# Fitting a helical minibinder to a sortase surface

The chemical problem at this site is to cover exposed hydrophobic side chains while accommodating the charged residues and backbone polar groups among them. The target is a sortase from Gammaproteobacteria, possibly a single domain of it, and the binder is a 76-residue helical miniprotein.

Target sequence: MREEVKQKHWSESSVFPVFRLTAPRHNQEFIVLEGDTEDTLLFGPGRAPNSFLPGDLGTVVIHAYRHFSFLQKIVLNDQIILNDQLGTEYQYCVLDVSIIDLNKQQIEIAEVDELKLVTPWPFDGATKDNSLRYIVTARKYETYQD

Starting binder: RRRRRRRDERRRRARLEFIRLFFKQLQELVKEIKNEEELEKVEKFAEAMAEEFGGDDEEPRELLKGLFEELERFRQ

Structure prediction before any mutation:
């Protein structure tokens, strides 16, 4: 049996914490990672790489499996907060909750300052191989210009 | 310089708290894992982080020690 070459450090170091996500009304707090592969989502919620970053004018998409069960209790006007590693804070207000089928439509990404929290539906860890997604959409608070 | 020093210290504290929260999240995950494949993924990540924190940052090293201790309990 040949000993495998050590190459684990390159791929195994691809897990990158990027944001803190807080839902104060629901007493929820998570560290969000960069990426949305199954391996990444083991460790926590993950930002979809093809979406925007907080602070940009565009949709931020965050996926999770076991960490987003609280989304079933979200109601309109709930607050969602993202903080980056430097403590910069981005506040969002929930505007919509929906279920989509990824076989029929894609998660919409637009040049609008918004956040989408996405998890498989129904809320059951054993069904993460299905195409249904529960989506909470939140809009960033408008800041006072000048 | 005083303003920059205060800003740098606030950023350092925010980064350390961020790291602390993430390692707590991982420790909670390890308590819920029942699958050896998933546990092995967390172990490999902890080893990679230990290599990254091979420098002088004592607080991240101490948090990693806690994670490794939880992993050892699972295997026993």

All structures and binding outcomes here are computational estimates, and none has been measured. Each mutant is built on the best design so far and compared with it. Replacements are always in the binder.

## The helices over target F43

L26I alters a first-helix leucine that rests on target F43. This mutant's predicted binding is on par with that of the starting design, which stays in place. Isoleucine also touches F43, so either branching pattern seems acceptable.

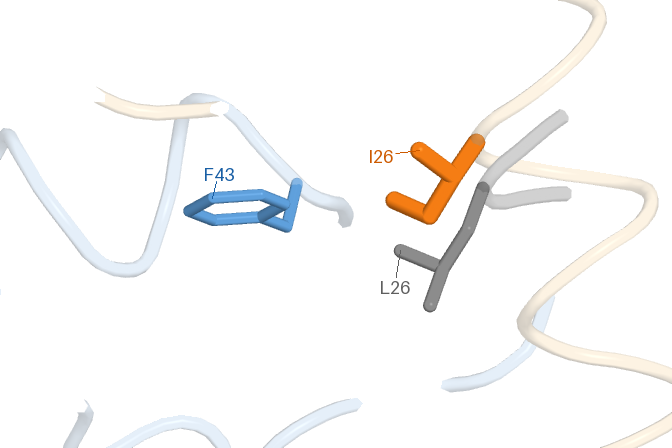
L26I beside target F43, with the old side chain in gray, the new one in orange and target residues in blue. The close-ups each come from a single predicted structure, whose polar contacts are dashed; only those that persist from model to model count as bonds in the text.

F45M changes a second-helix phenylalanine lying against target V15 and F43. The comparison comes out equivalent in predicted binding, and the replacement is not kept. Methionine reaches the same partners, suggesting that a flexible hydrophobic chain can stand in for the ring.

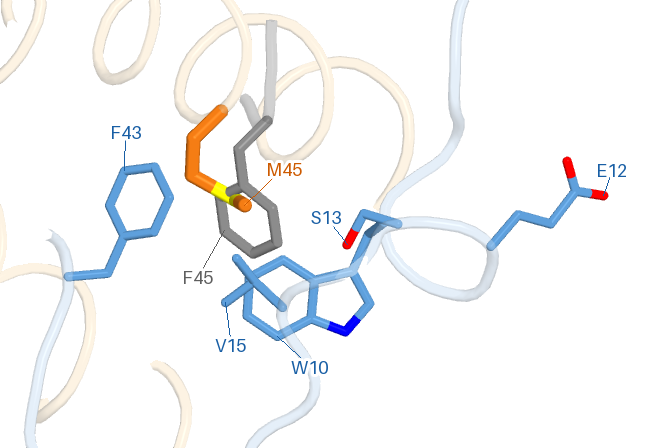
F45M with target W10, V15 and F43.

Q25R+L26E replaces both that first-helix leucine on target F43 and a glutamine that hydrogen-bonds to the backbone of target I31 and F43. The predicted effect on binding is strongly unfavorable, and the pair is dropped. The mutant cannot be placed reliably on the target, so its contacts are unknown. Disrupted hydrogen bonds or a charge beside the F43 ring could each be responsible.

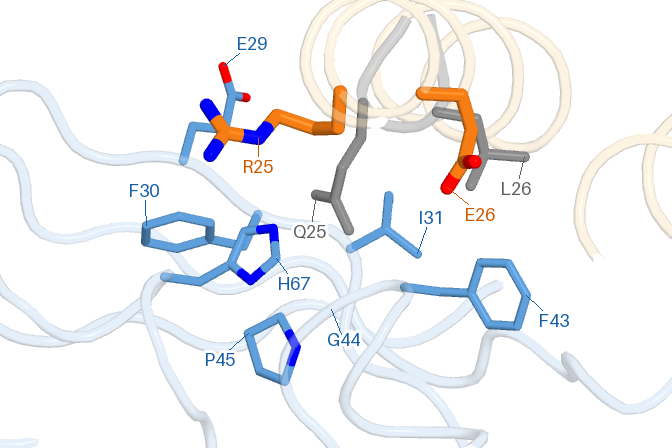
Q25R+L26E with target I31, F43 and neighboring residues.

## The strand face and the margins

F18E swaps a first-helix ring spread across target P17, V18, F19, R20, I31 and Q85. Should it be made, recognition of the target is expected to stay about the same, so F18 remains. Glutamate gives up the packing and hydrogen-bonds to target Q85. That bond may compensate, but the contacts do not readily explain such tolerance.

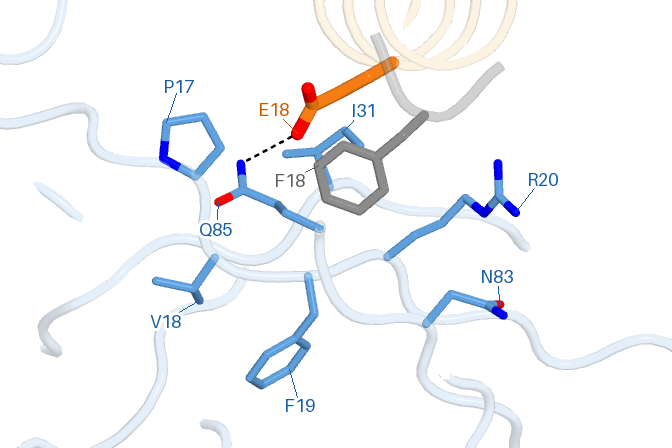
F18E with target P17, V18, F19, R20, I31 and Q85.

L21A shortens a first-helix leucine touching target R20, E29 and I31. Following this replacement, predicted binding is essentially unaltered, and the starting design stands. Alanine retains I31, while the backbone of binder E17 gains a hydrogen bond to target R20. Leucine's reach toward the charged residues apparently adds little.

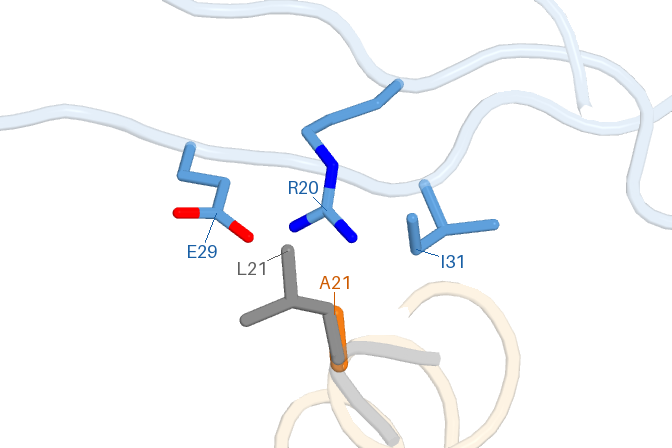
L21A with target R20, E29 and I31.

E17A+L21V changes the same leucine along with a glutamate that only grazes target R20. Binding is modelled as comparable to that of the best design so far, and neither replacement is retained. Binder V21 touches target E29 and I31, while A17 has no lasting contact. Position 21 again appears to accept a smaller side chain.

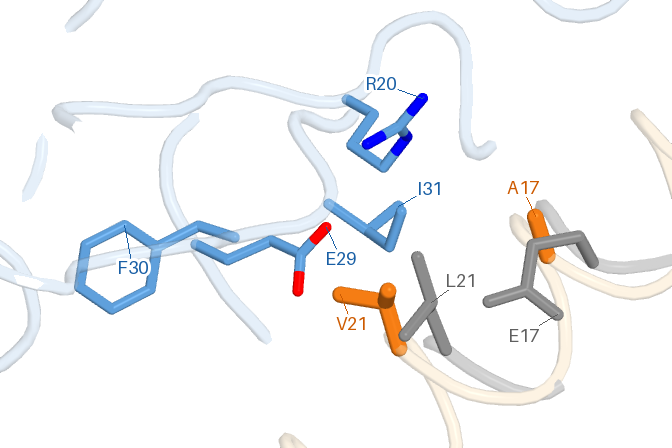
E17A+L21V with target R20, E29, F30 and I31.

K44G removes a second-helix lysine that has no persistent partner on the target. Set against the starting design, it is equivalent in computed binding and is left behind. Glycine makes no steady contact either, and its usual cost to helix stability is not evident here.

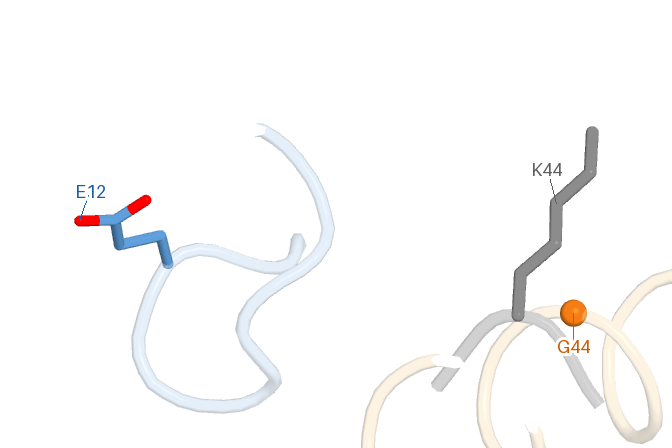
K44G with target E12.

## The hydrophobic patch around target I31 and F43

F22L replaces a first-helix ring that contacts target V15, P17, I31 and L33. Its predicted effect on binding is favorable, and this mutant becomes the best design so far. Leucine touches only I31, while binder F18 gains target D84 and binder K41 gains target F43. The smaller side chain may let the helices settle more comfortably, even though it has fewer partners itself.

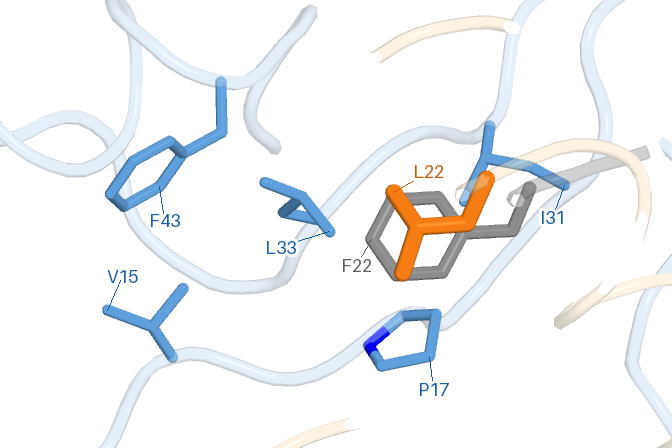
F22L with target V15, P17, I31, L33 and F43.

F45A trims the second-helix ring, which now lies on target V15, L33 and F43. With this change, recognition is expected to deteriorate, so F45 stays. Alanine still touches V15 and F43 but loses L33, and binder K41 slips off target F43. Given that methionine is tolerated in the starting design, this position probably needs hydrophobic bulk more than aromaticity.

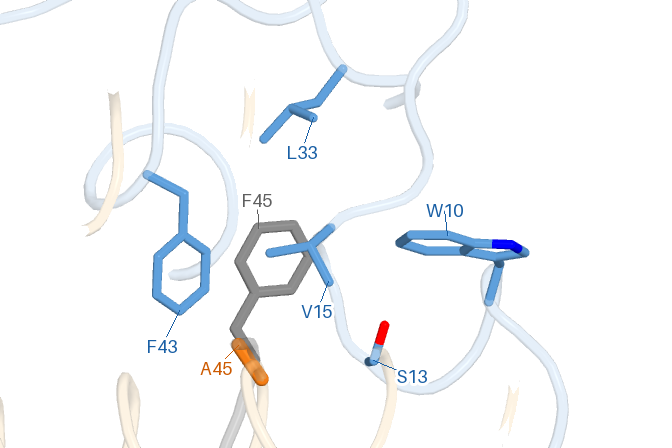
F45A with target V15, L33 and F43.

L21A+L29V shortens the leucine on target R20, E29 and I31 together with another first-helix leucine, which lies on target L42 and R66. Following both replacements, predicted binding is enhanced, and they join F22L in the best design so far. Binder A21 keeps target E29 and I31, and V29 moves onto target F43 as binder L26 leaves it. Elsewhere, binder R15 hydrogen-bonds to target Q85, binder L22 reaches target P17, and binder E32 meets target R66.

The first helix seems to seat differently with smaller side chains. L21A alone is neutral in the starting design, which hints at a role for L29V, but valine is never tested separately.

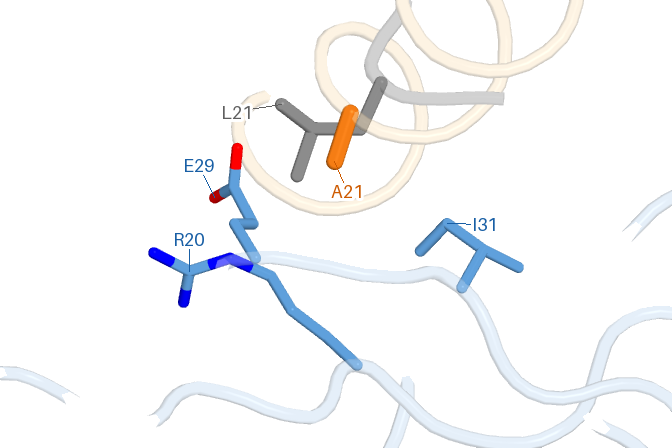
The L21A replacement with target R20, E29 and I31.

L22F restores the original ring where leucine now touches target P17 and I31. This mutant's predicted binding is far weaker than that of the best design so far, and leucine is retained. Phenylalanine regains target V15 and L33, but binder R15, A21 and E32 lose target Q85, E29 and R66, respectively. Both directions of this swap suggest that the ring fills its own niche at the expense of the wider fit.

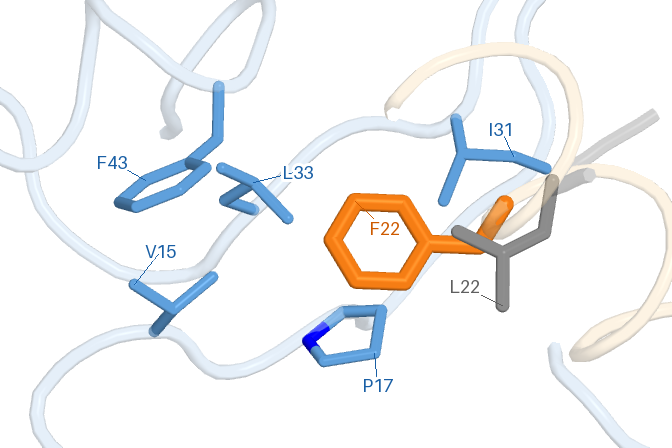
L22F with target V15, P17, I31, L33 and F43.

## The loops and the second helix

A14D+V42A alters a first-helix alanine skimming target Q85, L86 and G87, and a second-helix valine on target F43. The pair comes out far worse in computed binding and is discarded. Binder D14 only brushes Q85 and L86, and A42 still touches F43. Binder A21, E32 and M49 lose target E29, R66 and P17, respectively. An unpaired charge near the loop and thinner cover for F43 are both plausible costs.

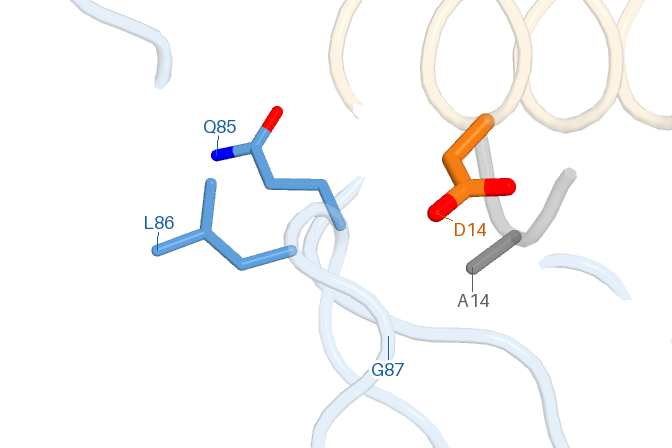
The A14D replacement with target Q85, L86 and G87.

K41I replaces a second-helix lysine that lies along target L42 and forms a salt bridge with target D39. The modelled effect on binding is unfavorable, so lysine stays. Isoleucine packs against target L42 and F43, but the salt bridge disappears, as does binder E32's contact with target R66. Extra hydrophobic contact apparently does not repay the lost charge pairing.

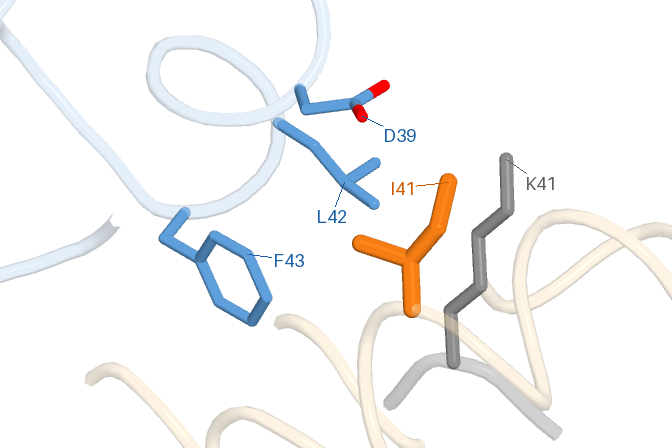
K41I with target D39, L42 and F43.

V42A+R61E combines shortening the valine on target F43 with reversing a third-helix charge that has no steady target contact. Should both be made, recognition is predicted to decline, and neither is carried forward. Binder A42 still meets F43 and E61 remains unengaged, while binder R15, A21 and E32 lose target Q85, E29 and R66. V42A is the likelier cause, since it sits at the interface and appears in both weakened pairs, but it is not isolated.

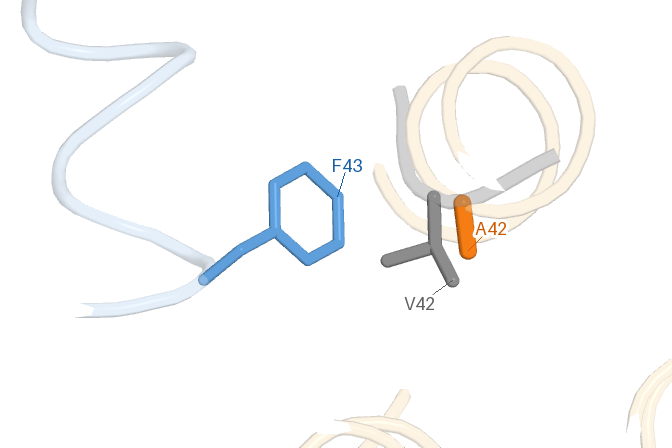
The V42A replacement with target F43, showing the old binder laid onto the new pose.

K41M+F53S changes the lysine paired with target D39 and a second-helix ring resting on target P17. Following these replacements, predicted binding is sharply reduced, and the best design so far is unchanged. Methionine touches target W10, D39 and L42 but cannot form the salt bridge. Serine makes no stable contact, and binder L22 also loses P17. Lost charge pairing and an uncovered proline may both contribute.

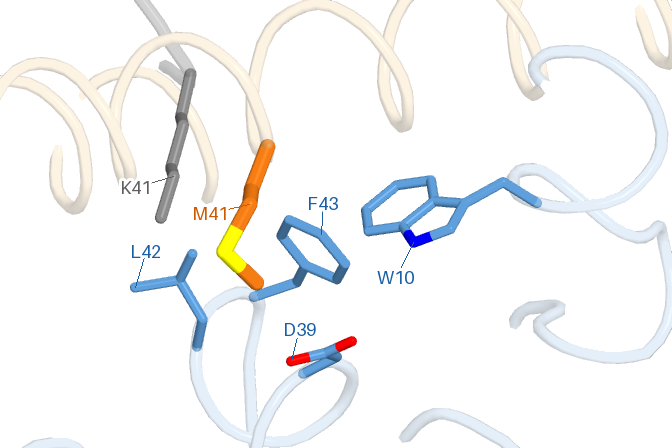
The K41M replacement with target W10, D39, L42 and F43.

M49N replaces a second-helix methionine that packs against target P17. Binding of this mutant is predicted to be much weaker, so methionine is kept. Asparagine only grazes target V15 and P17, and binder R15 and A21 lose target Q85 and E29. A short polar amide is probably a poor cover for the nonpolar proline ring.

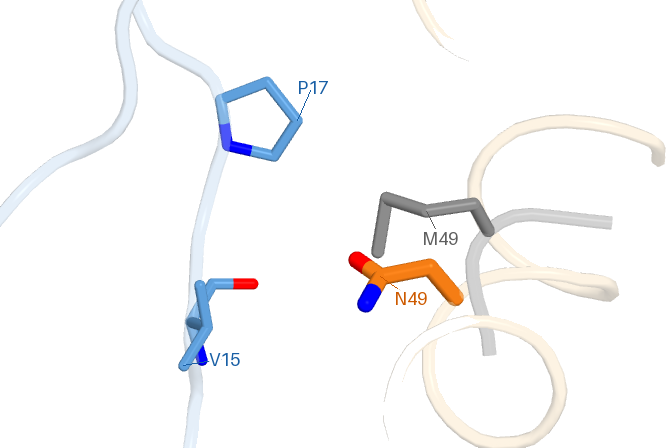
M49N with target V15 and P17.

## The assembled interface

The best design overall carries L21A+F22L+L29V. Its interface is modelled with confidence, and its predicted binding is far better than that of the starting design.

Final binder: RRRRRRRDERRRRARLEFIRALFKQLQEVVKEIKNEEELEKVEKFAEAMAEEFGGDDEEPRELLKGLFEELERFRQ

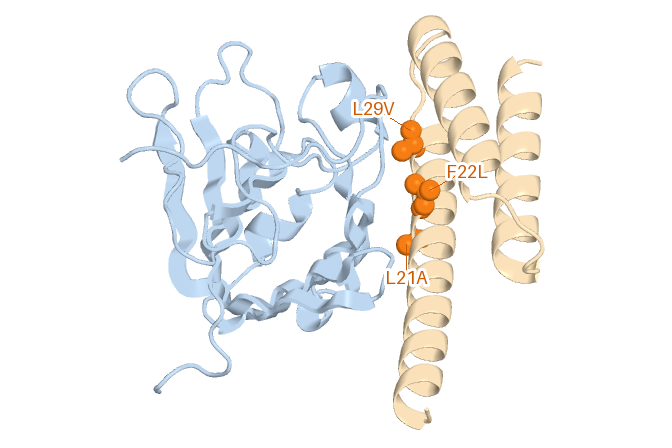
The whole final complex, with the target in pale blue, the binder in pale orange and side chains that differ from the start as orange spheres.

## What this target wants

The predictions favor compact hydrophobic side chains on the binder's first helix: leucine at 22 against target P17 and I31, and alanine at 21 combined with valine at 29, which meets target F43. On the second helix they favor bulk at 45 over target V15 and F43, and methionine at 49 over target P17. Binder V42 and F53 are also worth preserving, though the evidence comes only from paired replacements.

Among polar groups, the models favor binder K41 paired with target D39. They also support keeping binder Q25 on the backbone of target I31 and F43, although it is never changed alone. Binder positions 17, 18 and 44 look tolerant, at least in the starting design.

The predictions argue against phenylalanine at binder position 22, alanine at 45, a short polar residue at 49, an uncharged residue at 41, and the charged pair tried at 25 and 26. They favor side chains sized so that both helices sit well, even when a larger residue would touch more of the target.